The target is YdeB, a putative transcription factor from Bacillus subtilis: MFQIGDNIVYPMHGAGIIEAIEEKEFLEEKQQYYVIRMSISNMTVMIPTSKILSSNIRPVTDILALKHIMHIFQHGESDRLLPWKQRYKINTDKIKTGEIQEGAEVVRDLMRMKKEKALNASEKKMLDNAYEFLISELEVIKGITEKQIKSFG

The starting design is an 89-residue minibinder: MSRLERLDEFFAKVLAMLRRNGLSDRLIREVERKMRRIRREVRRSRDRVDDYAILEGDPPKVLVRLTDLRSPDGRKRYYVITVTEEGVT

Backbone model:
């Protein structure tokens, strides 16, 4: 599955790194755990190795896939016709997927709206969260340049 | 930084994470009550507070690890907060 040193994404928590694989005793049960350092929170998370396949944890996006994500971010069209509540729910669902393309689309759309008008408090919070998740993953893509990261800002 | 200050910092990070993940205010308050109880127990102990971990699982668990300073190999003890849709234990 994952190896020590692997970068992963934990949906709704951001990017992290596998620091160790350790046997731990918990309530008289010994199990093997992935020990993960989360970059945003700087907390350690432990996940049973037996449960990793059923989790939503995924490898970080590679540099080859990033070209498509950048194109979607820069050139994708935003749907501006929906009422605020519908847009907010759609964006919430996208962020919950933990997929980099979905998150990039939310950031793109909210940044475009921000240029045209002030975001409300909920939208500001959503943009901050989605941007933080996106950047945390971008920063750990092997081969990424600072210029590429800045292109999402 | 003191043992209790480190614990308070960890608990603040946990609460922020739980709020980002949409935990209801009711469940947040239940977690806070459990954290205060754990804090009292940690204050009474002479153990070193080592590290903190959140175990992913169903239900998810928040863990506080202590190391018994009187043990030559640093025997570990754990306090656990388990969060479900129905409540916190």
């Amino acid at each position: 599955m994952f190896q020590i040193g692997d970068n992963i994404v934990y949906p709704m928590h951001g990017a992290g790194i596998i620091e160790a694989i350790e046997e731990k005793e918990f309530l008289e049960e010994k199990q093997q755990y992935y020990v993960i350092r989360m970059s945003i929170s700087n907390m350690t998370v432990m996940i049973p190795t037996s449960k990793i396949l059923s989790s939503n944890i995924r490898p970080v996006t590679d540099i080859l896939a990033l070209k498509h994500i950048m194109h979607i971010f820069q050139h994708g069209e935003s749907d501006r016709l929906l009422p605020w509540k519908q847009r907010y729910k759609i964006n919430t669902d996208k962020i919950k997927t933990g997929e980099i393309q979905e998150g990039a689309e939310v950031v793109r759309d909210l940044m475009r709206m921000k240029k045209e008008k002030a975001l409300n408090a909920s939208e500001k919070k959503m943009l901050d969260n989605a941007y933080e998740f996106l950047i945390s993953e971008l920063e750990v893509i092997k081969g990424i340049t600072e210029k590429q990261i800045k292109s999402f800002g | 930084m003191s043992r209790l200050e480190r614990l308070d910092e960890f608990f603040a990070k946990v609460l922020a994470m739980l709020r980002r993940n949409g935990l209801s205010d009711r469940l947040i308050r239940e977690v806070e009550r459990k954290m205060r109880r754990i804090r009292r127990e940690v204050r009474r102990s002479r153990d070193r507070v080592d590290d903190y971990a959140i175990l992913e699982g169903d239900p998810p668990k928040v863990l506080v690890r202590l190391t018994d300073l009187r043990s030559p190999d640093g025997r570990k003890r754990y306090y656990v907060i388990t969060v479900t849709e129905e409540g916190v234990t």

The site centres on a target strand running from N42 to P48, which pairs with the binder's first strand through backbone hydrogen bonds. The binder's first helix lies against target M12, H13 and M43, while its sheet covers target F26. All structures and outcomes here are computed predictions, and no binding has been measured. Each variant is made from, and compared with, the best design so far, called the incumbent.

The first variant is Y78Q, in the binder's third strand, where the tyrosine only grazes target E25. Predicted affinity falls. The glutamine hydrogen-bonds to the backbone of E25, but binder N21 loses its bond to the backbone of target M12. The aromatic ring may help position the binder, a role that a flexible amide would fill poorly.

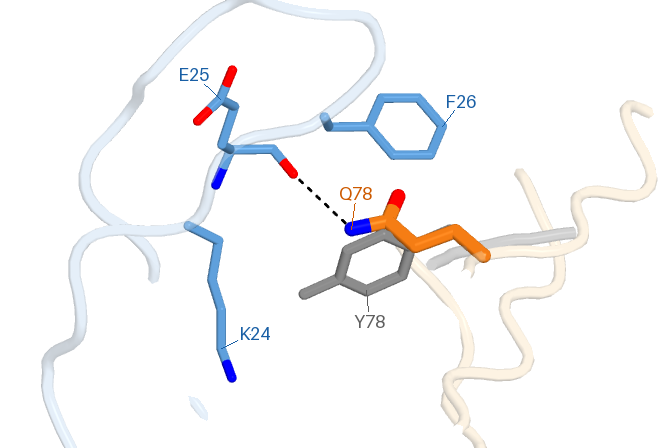
Y78Q near target K24, E25 and F26, with the old side chain in gray, the new one in orange and target residues in blue. These views use one predicted model apiece and draw its polar contacts as dashes; the text follows the consensus of the predictions, so the two can differ.

K13N+M17A+D58S edits the first helix and a loop. Binder K13 rests on target M43, binder M17 on target H13 and M43, and binder D58 just reaches target K51. The ranking hardly moves, and the incumbent stays. N13 keeps the M43 contact and bonds to the backbone of target S41, while A17 barely reaches its neighbours and S58 has no lasting contact. The gains, which include a salt bridge from binder D51 to target K24, may offset the lost packing.

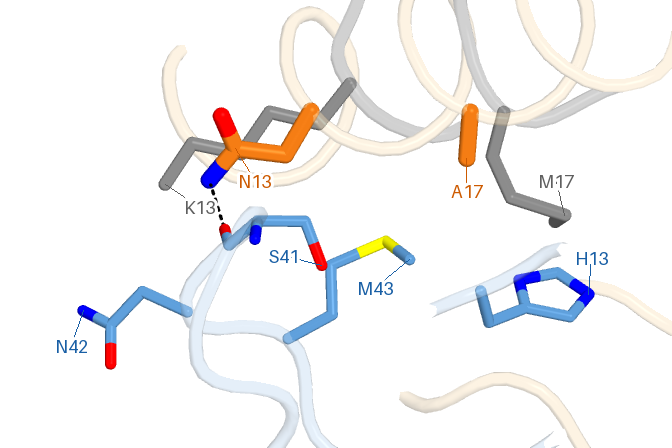
K13N and M17A beside target H13, S41, N42 and M43.

K13M replaces the lysine lying on target M43 with an uncharged chain of similar length. The variant scores far below the incumbent, and the binder can no longer be placed reliably. Perhaps this design relies on a polar tip at position 13 to locate its helix, though there are no dependable contacts to confirm it.

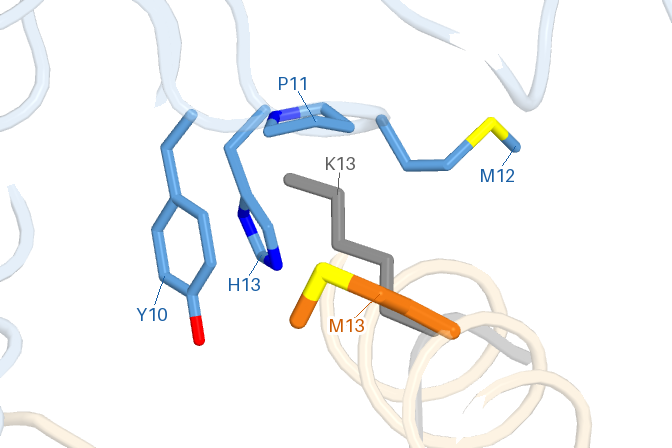
K13M, with the old binder overlaid on the new pose, near target Y10, P11, M12 and H13.

Y52Q changes a tyrosine in the binder's first strand that only brushes target T44. The modelled interaction gets much stronger, and this variant becomes the incumbent. The glutamine itself touches no more than the tyrosine did. Instead, binder K13 gains a hydrogen bond to the backbone of target N42, and binder D51 pairs with target K24 and meets target F26. The benefit therefore seems indirect, a matter of how the binder settles.

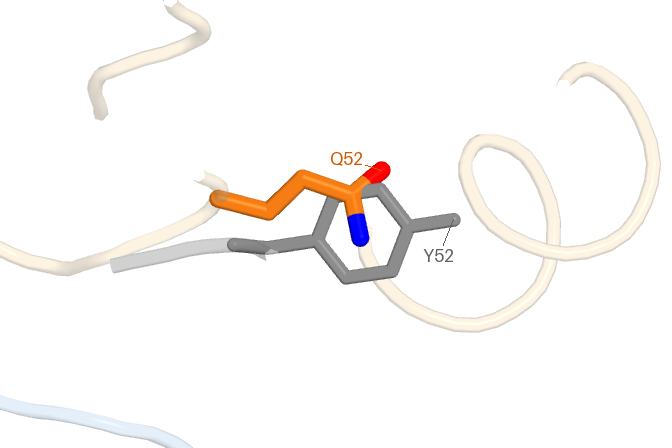
Y52Q, with no target residue near enough to be drawn.

R20E+R65V replaces two binder arginines. R20, in the first helix, contacts target N129 and F133 and forms a salt bridge with target E132. R65, in the second strand, bonds to the backbone of target E25 and touches target F26, but sits near the like charge of target K24. The pair is predicted to impair binding severely. E20 loses the salt bridge and most of its contact, while V65 keeps only F26. An acid near E132 is a plausible cause, but the two edits cannot be separated.

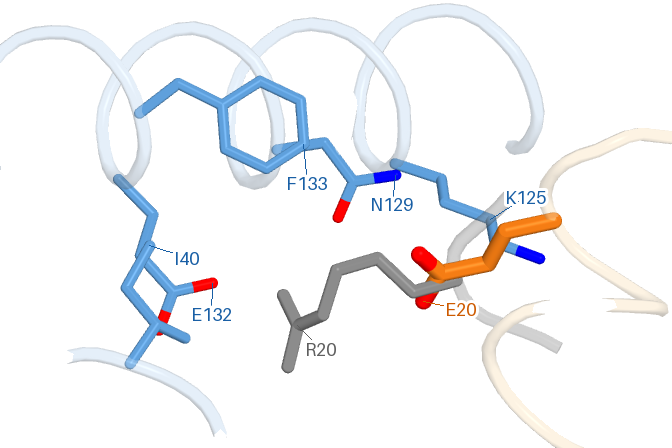
R20E among target I40, K125, N129, E132 and F133.

In K13F, a ring replaces the lysine that now both lies on target M43 and bonds to target N42. Predicted affinity falls sharply, and no trustworthy arrangement of the complex emerges. A phenylalanine side chain cannot donate that hydrogen bond, and its bulk may also disturb the helix's fit.

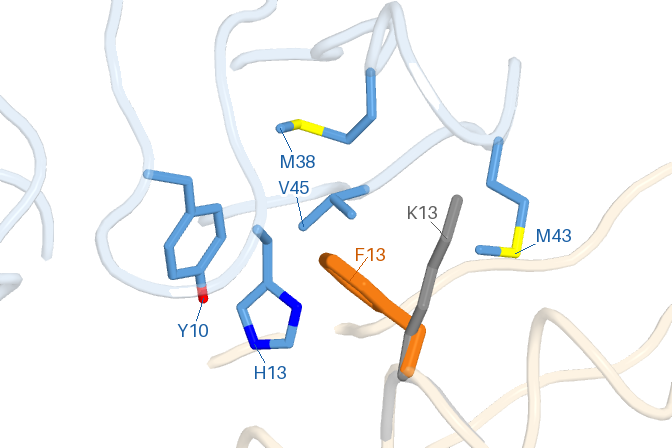
K13F, with the old binder overlaid on the new pose, near target Y10, H13, M38, M43 and V45.

K13M+M17F edits the same lysine together with the methionine one turn along, which contacts target H13 and M43. This variant ranks far lower, again with the binder's position uncertain. K13M alone had a similar effect on the starting design, so we learn little about F17.

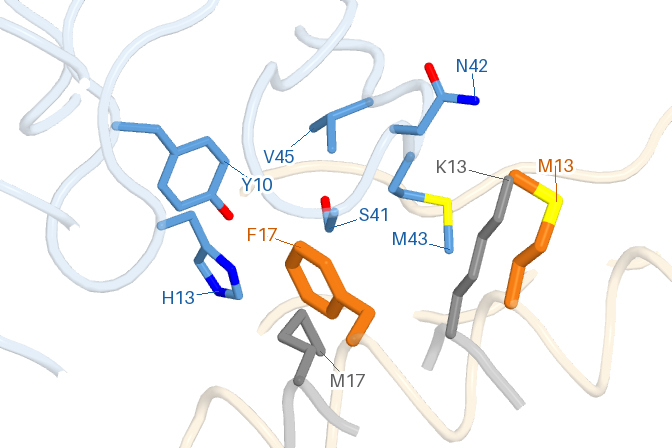
K13M and M17F with target Y10, H13, S41, N42, M43 and V45.

E30K+D51L+P59V spans the binder's second helix and first two strands. Only D51 has steady target contacts, its salt bridge to K24 and packing against F26. The edits are predicted to improve binding, and all three are carried forward. None of the new side chains holds a steady contact, but the strand pairing rearranges: binder A53 gains a backbone bond to target M46, while binder I54 loses its bond to target T44. Binder Q52 also reaches M46, and binder R20 reaches target I40. The new alignment may be worth more than the salt bridge, though no single edit can be credited.

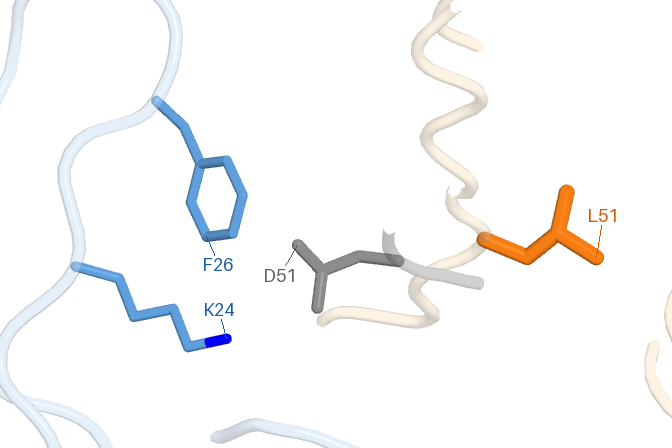
D51L beside target K24 and F26.

Y78F removes the hydroxyl from a binder tyrosine that now leans on target L27. It scores slightly below the incumbent. The ring still meets L27, but binder F10 loses contact with target M43, as does binder R20 with target I40. The local contacts do not explain the small drop.

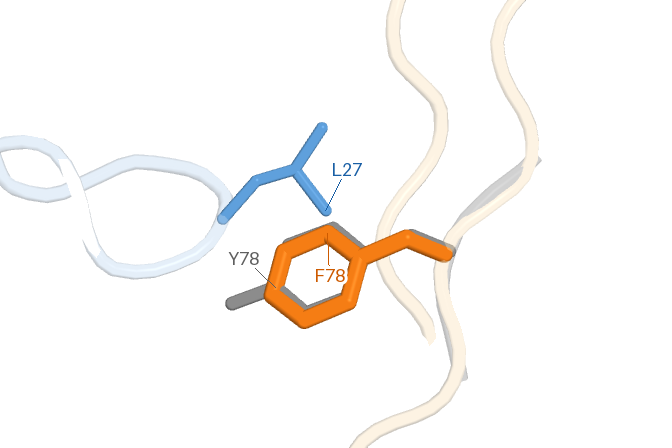
Y78F next to target L27.

V14F+N21H+E56F introduces three rings. Beforehand, binder V14 skims target M43, binder N21 touches target M12 and bonds to its backbone, and binder E56 rests on target P48. The modelled interaction gets much weaker. Each new residue finds a target partner: F14 meets M43, H21 bonds to H13, and F56 lies against K51. Yet binder L55 leaves target H13, and binder G57 loses its backbone bond to target Y10. The added bulk may displace the strand, a reminder that new contacts can come at the expense of old ones.

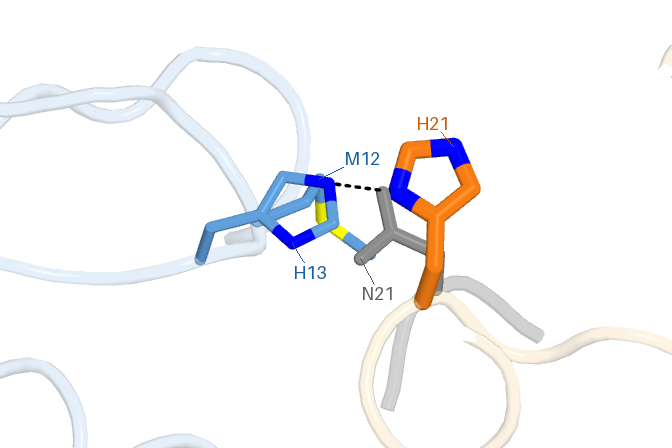
N21H beside target M12 and H13.

Q52Y+Y79G restores the tyrosine at binder position 52, where glutamine now contacts target F26 and M46, and removes a third-strand side chain with no steady target contact. Predicted affinity rises, and both edits join the incumbent. Y52 has the same partners as Q52, so the contacts leave the gain unexplained. A ring may suit this hydrophobic pair, which the starting tyrosine did not reach, but Y79G could also be responsible.

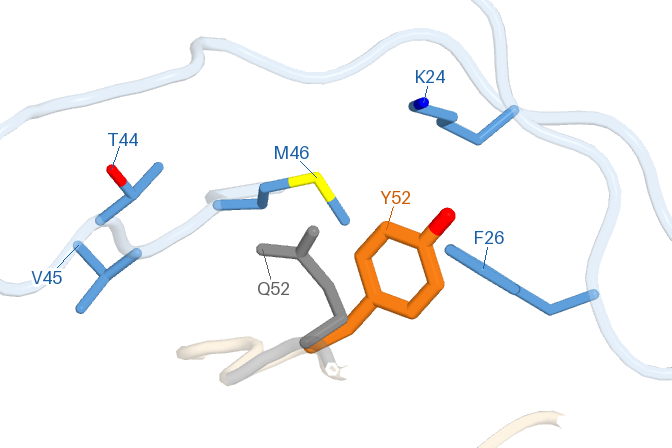
Q52Y with target K24, F26, T44, V45 and M46.

M17Q puts an amide in place of the binder methionine lying against target H13 and M43. It ranks slightly higher and is kept. Q17 retains H13 and bonds to the backbone of target M12, a role that binder N21 gives up. Binder D58 also gains hydrogen bonds to target Y10. Glutamine probably helps by offering a polar end with about the same reach as methionine.

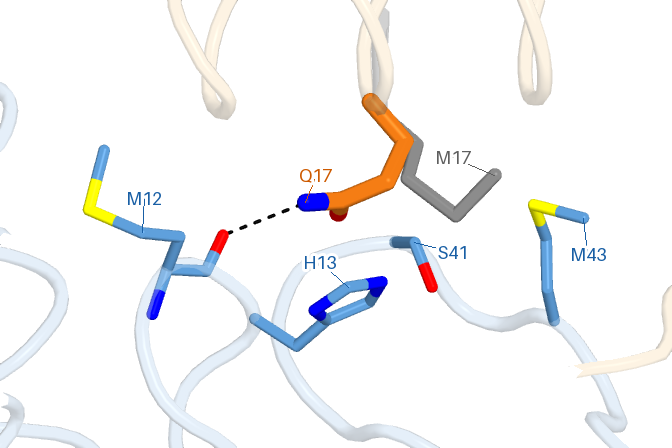
M17Q near target M12, H13, S41 and M43.

Y52W enlarges the binder ring that sits on target F26 and M46. The edit is predicted to impair binding. Tryptophan keeps both partners, but binder R65 loses its bond to target E25, binder R20 leaves target I40, and binder K13 moves its bond from target N42 to S41. The larger ring may nudge the whole binder out of its favoured position.

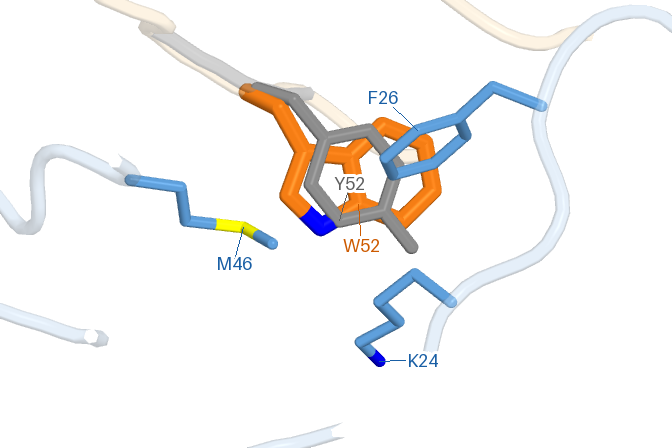
Y52W beside target K24, F26 and M46.

Q17M+L51D returns two binder positions to their starting residues. Q17 bonds to target M12 and touches target H13, whereas L51 has no stable partner on the target. Predicted affinity falls steeply. M17 regains target M43, but D51 does not recover its salt bridge, and the binder shifts, with its K13 losing the bond to target N42 and its Y52 leaving target F26. Since M17Q alone made only a slight difference, L51D probably contributes, perhaps because aspartate is less suited to a strand than leucine.

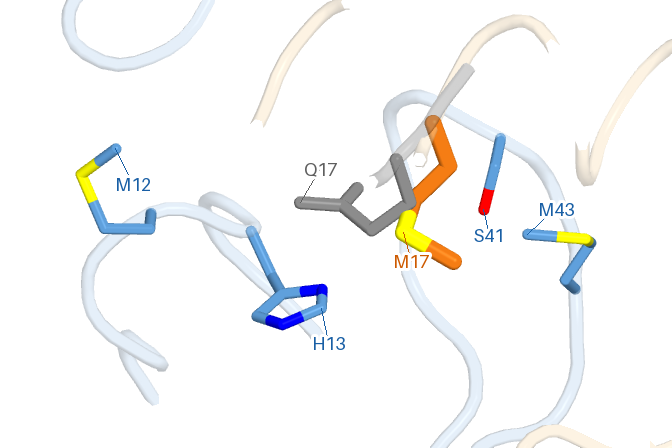
Q17M near target M12, H13, S41 and M43.

K13M+N21M places two methionines in the binder's first helix. K13 bonds to target N42 and lies on target M43, while N21 now scarcely reaches target M12 and H13. The variant scores about level with the incumbent, which stays. M13 keeps M43 without the hydrogen bond, and M21 settles against target H13. The lysine is thus dispensable in this setting, perhaps because M21 compensates or because the edits already adopted hold the binder in place.

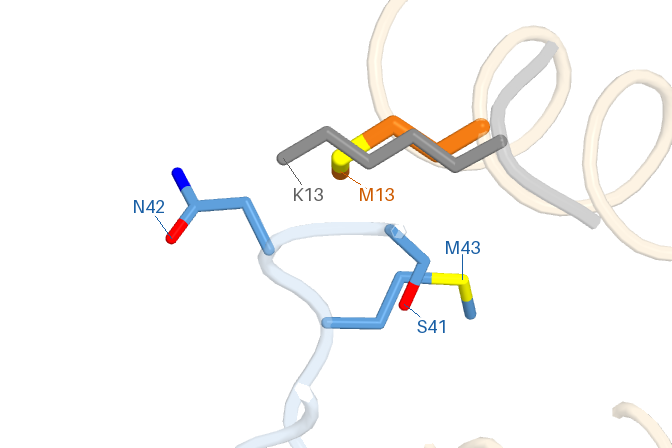
K13M beside target S41, N42 and M43.

The best design overall carries M17Q+E30K+D51L+P59V+Y79G, with position 52 back at tyrosine. It ranks far above the start, and its interface is predicted with confidence: MSRLERLDEFFAKVLAQLRRNGLSDRLIRKVERKMRRIRREVRRSRDRVDLYAILEGDVPKVLVRLTDLRSPDGRKRYGVITVTEEGVT

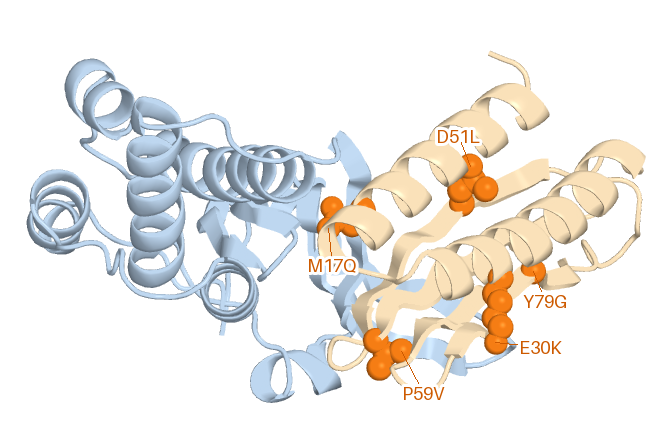
The final complex, with the target in pale blue, the binder in pale orange and side chains that differ from the start as orange spheres.

Against YdeB, the predictions favour a binder strand paired with the backbone of target M46, here through binder A53 and L55. Hydrophobic side chains surround this pairing: binder Y52, I54 and L63 cover target F26, and binder L55 meets target Y10, H13 and V45. In this alignment, tyrosine is preferred to tryptophan at binder position 52, and leucine appears preferable to aspartate at 51. At the edges, binder D58 offers hydrogen bonds to target Y10 and N56, and binder R65 to target E25. Binder position 78 does best with tyrosine beside target L27.

Along the helix, the predictions favour hydrophobic F10 and V14 against target M43, with polar tips at binder positions 13 and 17 reaching the target backbone at N42 and M12. Binder R20 lies against target I40 and F133. A nonpolar residue at 13 is risky, although tolerated in one setting. The predictions also argue against the paired replacement R20E+R65V, and against adding rings at binder positions 14, 21 and 56 together.